A tryptophan on a helix, with a histidine about one turn away, is the most distinctive residue of this site, which also offers leucines and a stretch of acidic side chains. The target is an ABC transporter Uup C-terminal domain-containing protein from Pseudomonadota, possibly just one domain of it, and the binder is an antibody Fv.

Target sequence: MAIIHELKTRRRDLLNDLDELDDSIAELTEALTGAATGDEDALDERRQHLGWLERQRAGLLVVLNETDRALLESGEDGWDSP

Starting design: VH: EVQLVQSGAEVKKPGSSVKVSCKASGGPFRRDTISWVRQAPGQGLEWMGVIAVVLDTTDYAQKFQGRVTITADESTSTAYMELSSLRSEDTAVYYCARFPLIGRHDEPDYWGQGTLVTVSS VL: NFMLTQPHSVSESPGKTVTISCTRSSGSIGGADVQWYQQRPGSAPTTVIYRADKRPSGVPDRFSGSIDSSSNSASLTISGLKTEDEADYYCQSFDYSLPAVVFGGGTKLTVL

In silico complex, binder last:
Amino acid sequence: MAIIHELKTRRRDLLNDLDELDDSIAELTEALTGAATGDEDALDERRQHLGWLERQRAGLLVVLNETDRALLESGEDGWDSP
Amino acid sequence: EVQLVQSGAEVKKPGSSVKVSCKASGGPFRRDTISWVRQAPGQGLEWMGVIAVVLDTTDYAQKFQGRVTITADESTSTAYMELSSLRSEDTAVYYCARFPLIGRHDEPDYWGQGTLVTVSS
Amino acid sequence: NFMLTQPHSVSESPGKTVTISCTRSSGSIGGADVQWYQQRPGSAPTTVIYRADKRPSGVPDRFSGSIDSSSNSASLTISGLKTEDEADYYCQSFDYSLPAVVFGGGTKLTVL
Repeated sequence: MAIIHELKTRRRDLLNDLDELDDSIAELTEALTGAATGDEDALDERRQHLGWLERQRAGLLVVLNETDRALLESGEDGWDSP
Repeated sequence: EVQLVQSGAEVKKPGSSVKVSCKASGGPFRRDTISWVRQAPGQGLEWMGVIAVVLDTTDYAQKFQGRVTITADESTSTAYMELSSLRSEDTAVYYCARFPLIGRHDEPDYWGQGTLVTVSS
Repeated sequence: NFMLTQPHSVSESPGKTVTISCTRSSGSIGGADVQWYQQRPGSAPTTVIYRADKRPSGVPDRFSGSIDSSSNSASLTISGLKTEDEADYYCQSFDYSLPAVVFGGGTKLTVL
């Protein structure tokens, strides 16, 4: 029971982190579109920043999948989860 | 309130290693990136490396590659920094700090109180 | 890869306003968030500005931060200077390509 509660809390926090990260990615992507005729150094920095955010996002998705699998194993007794 | 509490001062001989701890409280540890920063007497702040706790990934400043190891234990909310092959130039106050690197959180950075490491023969 | 350059020292009288600059050597100052730390003698640094212009709870509103793209710099401005503001101030940013945390060299503020 305590393990399942900890996993559910971790899952909720991961989803919140992904939402905030997606907001940051969207904001940066819009800034790149709007600054197409600007300083090339600024554009390169923003592309590097976006690349880093996308790598963090990919890492968080892996941890979310592991968390979801652990929840399935704890609460489902072999049933598949949607 | 977020707090970072570090282990106590240490006196070390050249060639040995030191491991400093940083215990976090007052917020979710897993969402943190924990950096280690040192300050030699009379000098500025020098970044050593970082761990992204939930991802269990580390990045080290080039100067410290091969000598520094940063780890974290989520169950105790504690980060560690180990510096090997100590030299007299490694005498400094060592700080841990929480930097909000994921997303655009409205959370300020927080610093530990510092740990003095003295390396002398 | 980039450096952050601060003046070594600044001084000003109580009640006046001081601005501490933080100039980025390559790439854009606006490419990453900028933090400012205050460090009093014998103490750990504390955050006075994060994300360029935001104040943590408990930091007086006479502390403000800004970005100037044309000079490729960030600034910390302290108005209504008090003697308790006498400290070292560090700017900090992030290099996403490495990655790495980058600190400025620090500025000693003297309140005369």

Every structure and outcome here is a computed prediction, untested by experiment. Numbering runs sequentially along each chain, and binder residues are marked heavy or light. Each mutant is built from and compared with the reference, the best design so far.

## Heavy R31Y

Can tyrosine stand in for arginine in CDR-H1?

Prediction: The change is expected to reduce affinity. Heavy R31 forms salt bridges with target D17 and E20, which a neutral ring cannot do. That is a plausible cause, though the mutant cannot be placed reliably.

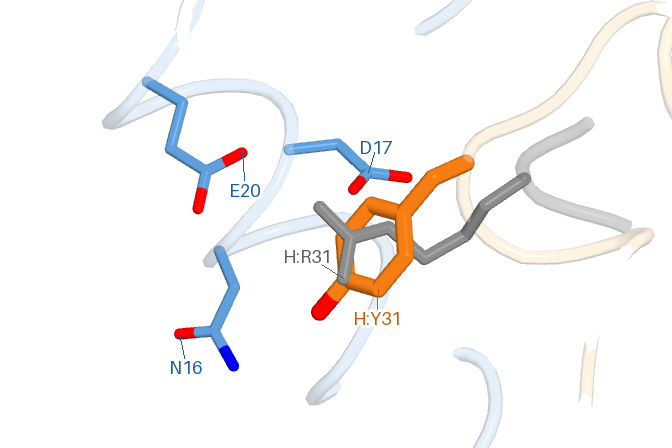
Heavy R31Y, overlaid on the reference pose, with the old side chain gray, the new one orange, and target N16, D17 and E20 blue. In every panel, a dashed line is a polar contact in that particular model; the discussion ignores those that don't recur across predictions.

## Light Y96T

What if a CDR-L3 tyrosine shrinks to threonine?

Prediction: Affinity is lower. Light Y96 lies against target H49 and W52 and hydrogen bonds to the histidine. The mutant's pose is uncertain, but threonine probably lacks the reach to cover these rings.

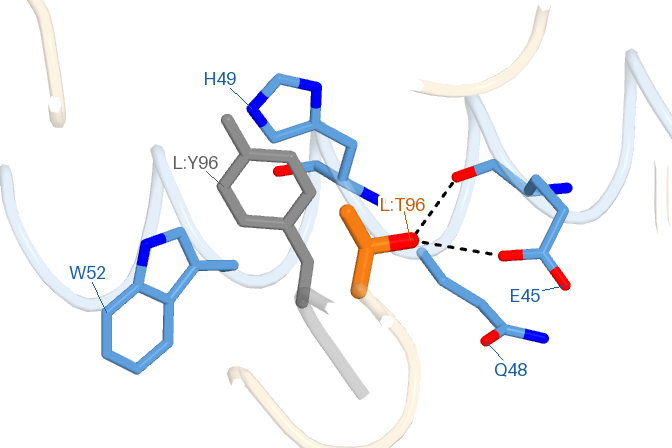
Light Y96T with target E45, Q48, H49 and W52.

## Light D95L/Y96S

How does serine fare there, with leucine next door?

Prediction: The pair is expected to reduce affinity. Light D95 has no stable contact to lose, so suspicion falls on the missing tyrosine. With two changes and no dependable pose, that remains an inference.

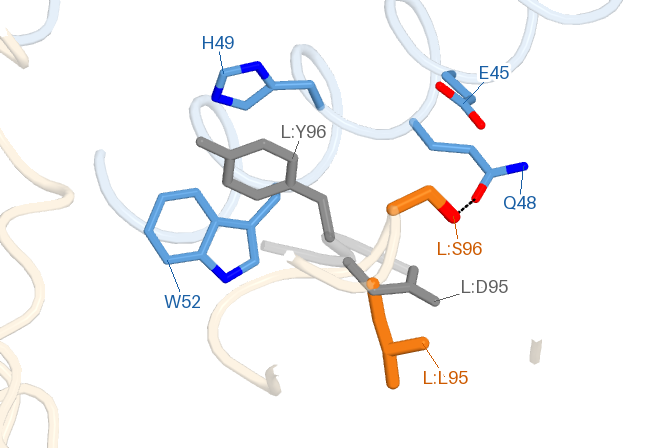
Light D95L/Y96S with target E45, Q48, H49 and W52.

## Light D95Q

What if only the aspartate changes, to glutamine?

Prediction: Affinity is about the same, and the reference stays. Neither residue engages the target steadily. Elsewhere, light G30 and D33 gain polar contacts with target R46, perhaps offsetting lost packing on target W52 and a lost hydrogen bond to target S24.

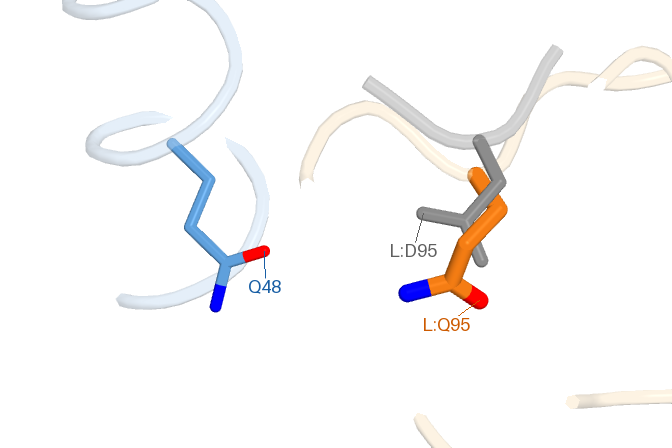
Light D95Q with target Q48.

## Heavy G103Q

What does a side chain do at this CDR-H3 glycine?

Prediction: Affinity hardly moves, so glycine stays. Heavy G103 only grazes target E20, L21 and S24, and glutamine finds no lasting partner. Neighbouring heavy R104 loses its backbone hydrogen bond to target S24 at little apparent cost.

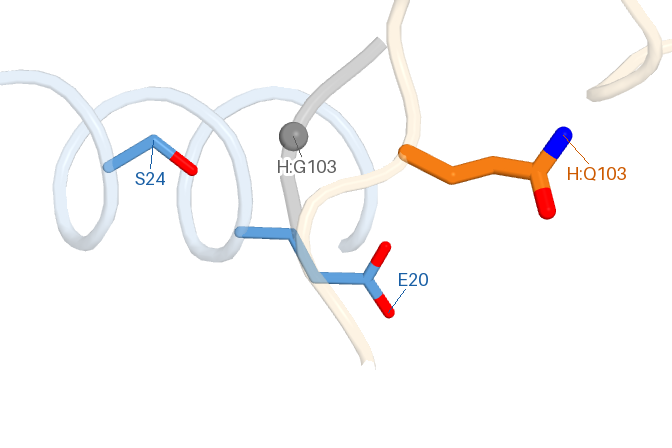
Heavy G103Q with target E20 and S24.

## Light G31E

And if a CDR-L1 glycine becomes glutamate?

Prediction: Affinity is higher, and this mutant becomes the reference. Where glycine merely brushes target E45 and H49, glutamate packs against both and against target R46. It forms a salt bridge with the arginine and hydrogen bonds with the histidine. These gains seem to outweigh losses elsewhere, including the bridge from heavy R31 to target E20.

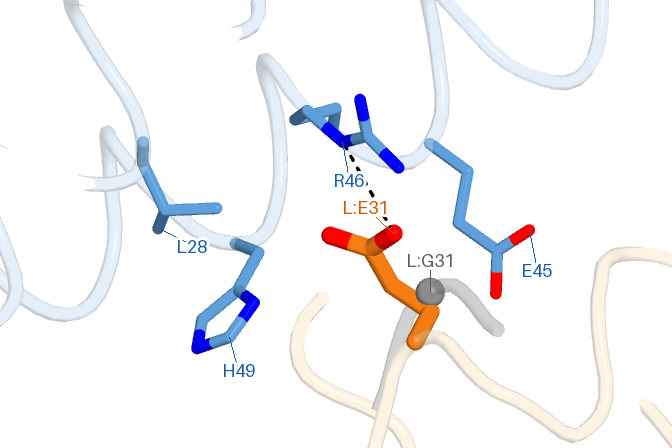
Light G31E with target L28, E45, R46 and H49.

## Light Y96N

Can asparagine do the job of the CDR-L3 tyrosine?

Prediction: Affinity is far lower. An amide can hydrogen bond, but offers no aromatic face to target H49 and W52. Lost packing is the likely cause, although no trustworthy pose emerges.

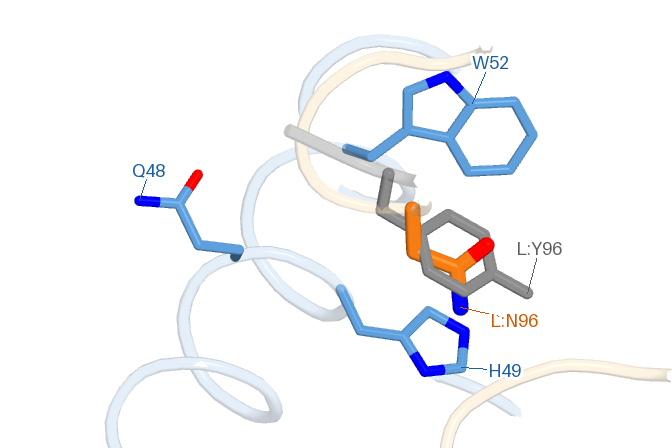
Light Y96N, overlaid on the reference pose, with target Q48, H49 and W52.

## Heavy R104N/light Y96M

What about methionine there, together with asparagine in CDR-H3?

Prediction: This combination is expected to reduce affinity sharply. Heavy R104 has no steady contact in this reference, whereas light Y96 holds target H49 and W52. The pose is unresolved and the changes are not separated, but the result fits a need for the ring.

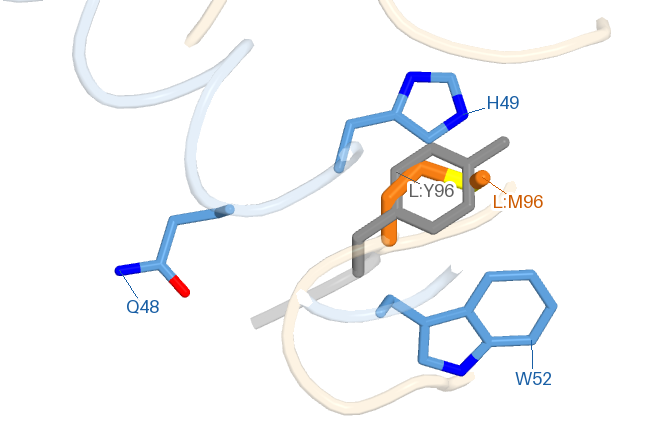
Light Y96M, overlaid on the reference pose, with target Q48, H49 and W52.

## Light P99M

What happens when methionine replaces a CDR-L3 proline?

Prediction: Affinity is much lower. Light P99 rests against target W52. A longer side chain may crowd that tryptophan, though the mutant's placement is too uncertain to show it.

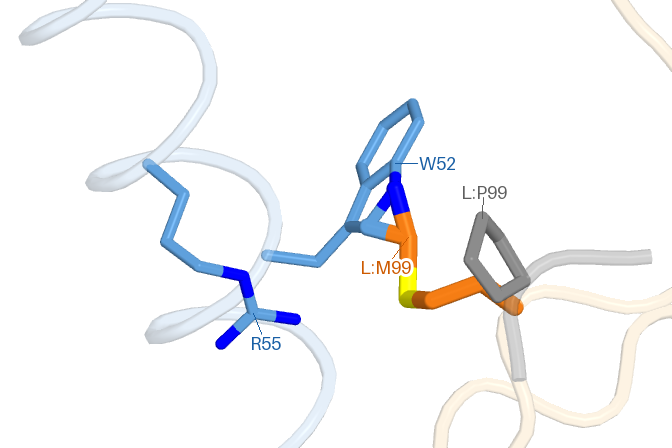
Light P99M with target W52 and R55.

## Light P99S

And serine at the same position?

Prediction: Affinity is essentially unchanged, and proline stays. Serine trades packing for a hydrogen bond to target W52, while light E31 and S97 lose some contact. Set beside methionine, this suggests that small size matters more than the proline ring.

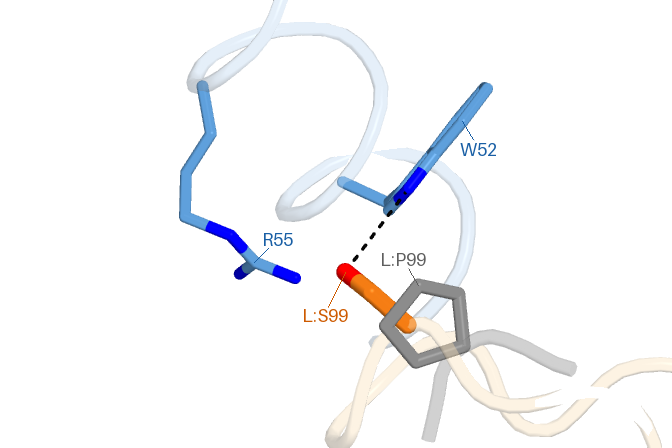
Light P99S with target W52 and R55.

## Heavy T33D

Does adding a negative charge to CDR-H1 matter?

Prediction: The change is expected to enhance affinity, and it joins the reference. Neither threonine nor aspartate touches the target consistently, so the contacts do not explain the gain.

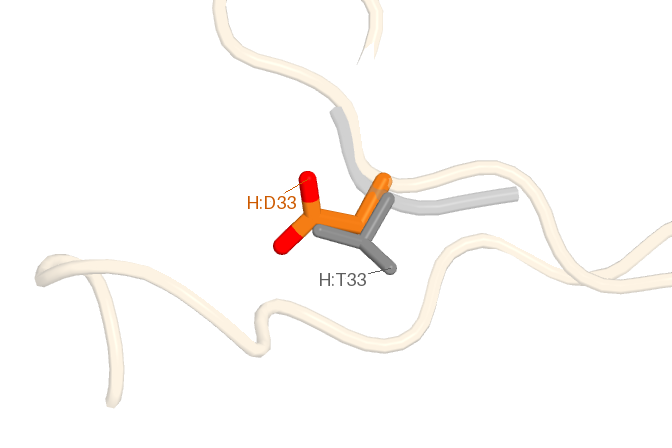
Heavy T33D, with no target residue near enough to draw.

## Light E31S

What if the CDR-L1 glutamate becomes serine?

Prediction: Affinity is lower, so glutamate stays. Serine removes a like charge near target E45 and still touches that residue, but gives up target R46 and H49. The salt bridge, hydrogen bonds and packing appear to be worth more than any relief from repulsion.

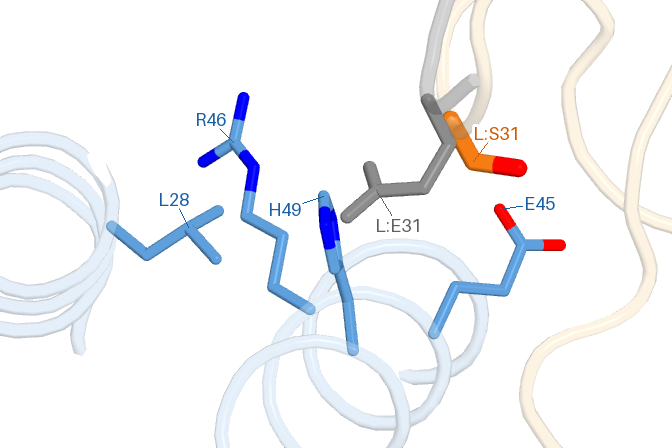
Light E31S with target L28, E45, R46 and H49.

## Heavy G103S/R104T

How do two small hydroxyl side chains fare in CDR-H3?

Prediction: Together they are expected to reduce affinity. Threonine packs against target E20 and L21 in place of the arginine's backbone hydrogen bond to target E20, and serine makes no steady contact. The lost bond, charge or glycine flexibility could each be responsible.

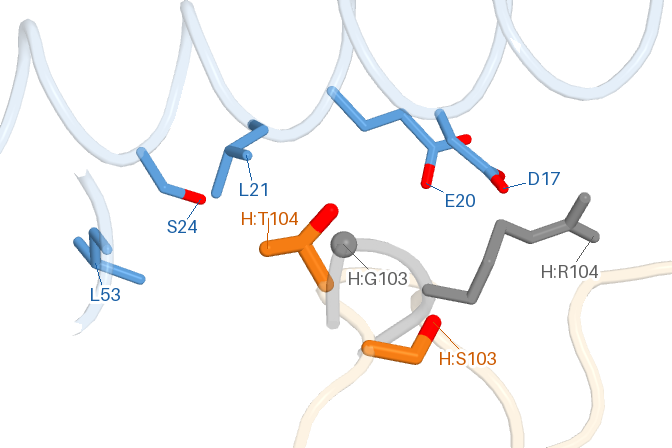
Heavy G103S/R104T, the reference overlaid on the new pose, with target D17, E20, L21, S24 and L53.

## Heavy F99M/H105K

What if two CDR-H3 rings give way to flexible chains?

Prediction: Affinity is higher, and both changes enter the reference. Heavy position 99 has no steady contact before or after, and lysine, like histidine, only skims target E20. Its charge may suit that acidic neighbour, but the contacts leave the gain unexplained.

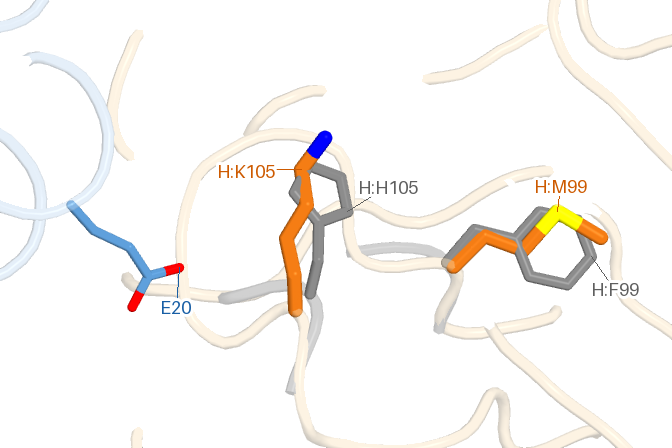
Heavy F99M/H105K with target E20.

## Heavy A52K/V54W

What do two larger side chains do in CDR-H2?

Prediction: They are expected to enhance affinity, and the mutant becomes the reference. Valine touches only target L60, whereas tryptophan spreads across target R10, D13, L14, L60 and V63 and hydrogen bonds to target D17. Lysine adds a hydrogen bond to target Q56 where alanine has no steady contact. A broad ring with a polar NH plausibly suits this partly greasy, partly charged patch, but neither change can claim the credit alone.

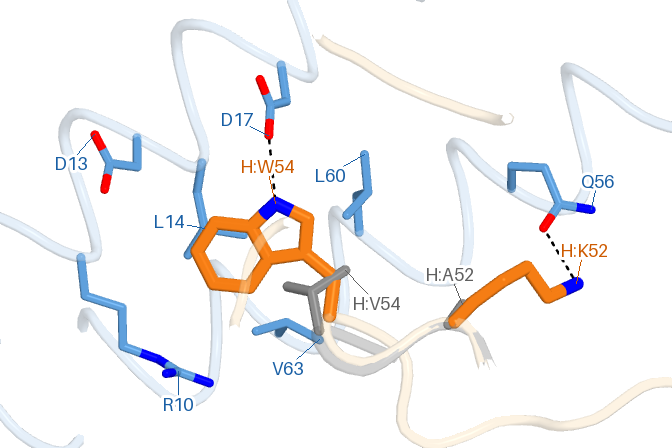
Heavy A52K/V54W with target R10, D13, L14, D17, Q56, L60 and V63.

## Heavy I102Y

What does an aromatic ring do in place of this CDR-H3 isoleucine?

Prediction: Affinity is lower, so isoleucine stays. Tyrosine extends the packing from target Q56 to target W52 and L60. However, heavy K52 and W54 lose their hydrogen bonds, and heavy R30 its salt bridge with target D13, suggesting that the ring displaces its neighbours.

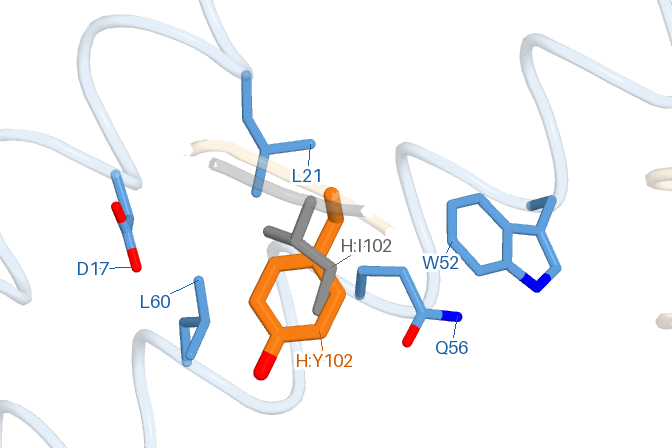
Heavy I102Y with target D17, L21, W52, Q56 and L60.

## What does this target want?

The best design carries light G31E and heavy T33D/A52K/V54W/F99M/H105K. Its interface is modelled with confidence, and its predicted affinity is far higher than the starting design's.

Final design: VH: EVQLVQSGAEVKKPGSSVKVSCKASGGPFRRDDISWVRQAPGQGLEWMGVIKVWLDTTDYAQKFQGRVTITADESTSTAYMELSSLRSEDTAVYYCARMPLIGRKDEPDYWGQGTLVTVSS VL: NFMLTQPHSVSESPGKTVTISCTRSSGSIGEADVQWYQQRPGSAPTTVIYRADKRPSGVPDRFSGSIDSSSNSASLTISGLKTEDEADYYCQSFDYSLPAVVFGGGTKLTVL

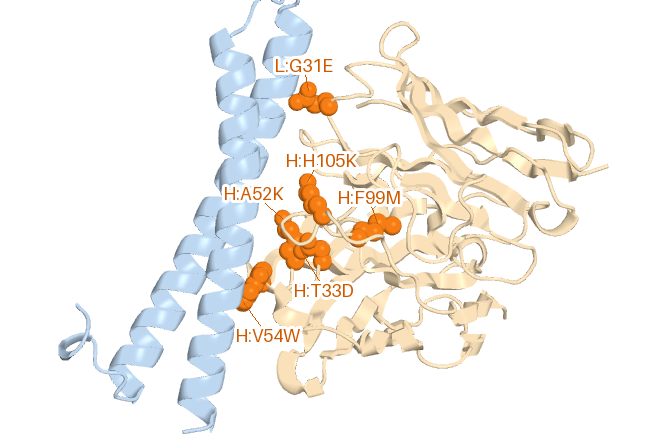
The whole final complex, target pale blue and binder pale orange, with side chains that differ from the start as orange spheres.

On the light chain, the predictions favor tyrosine at 96 against target H49 and W52, glutamate at 31 for target R46 and H49, and a compact residue at 99. On the heavy chain, they favor arginine at 31 facing target D13 and D17, and lysine at 52 paired with tryptophan at 54 to reach target Q56 and the patch around target L60. Heavy D33 and the heavy M99/K105 pair are also favored, for less clear reasons.

The predictions argue against removing the light Y96 ring, neutralizing position 31 on either chain, or introducing heavy G103S/R104T. They also disfavor extra bulk at light 99 or heavy 102, and the latter shows how new packing can come at the expense of existing polar contacts.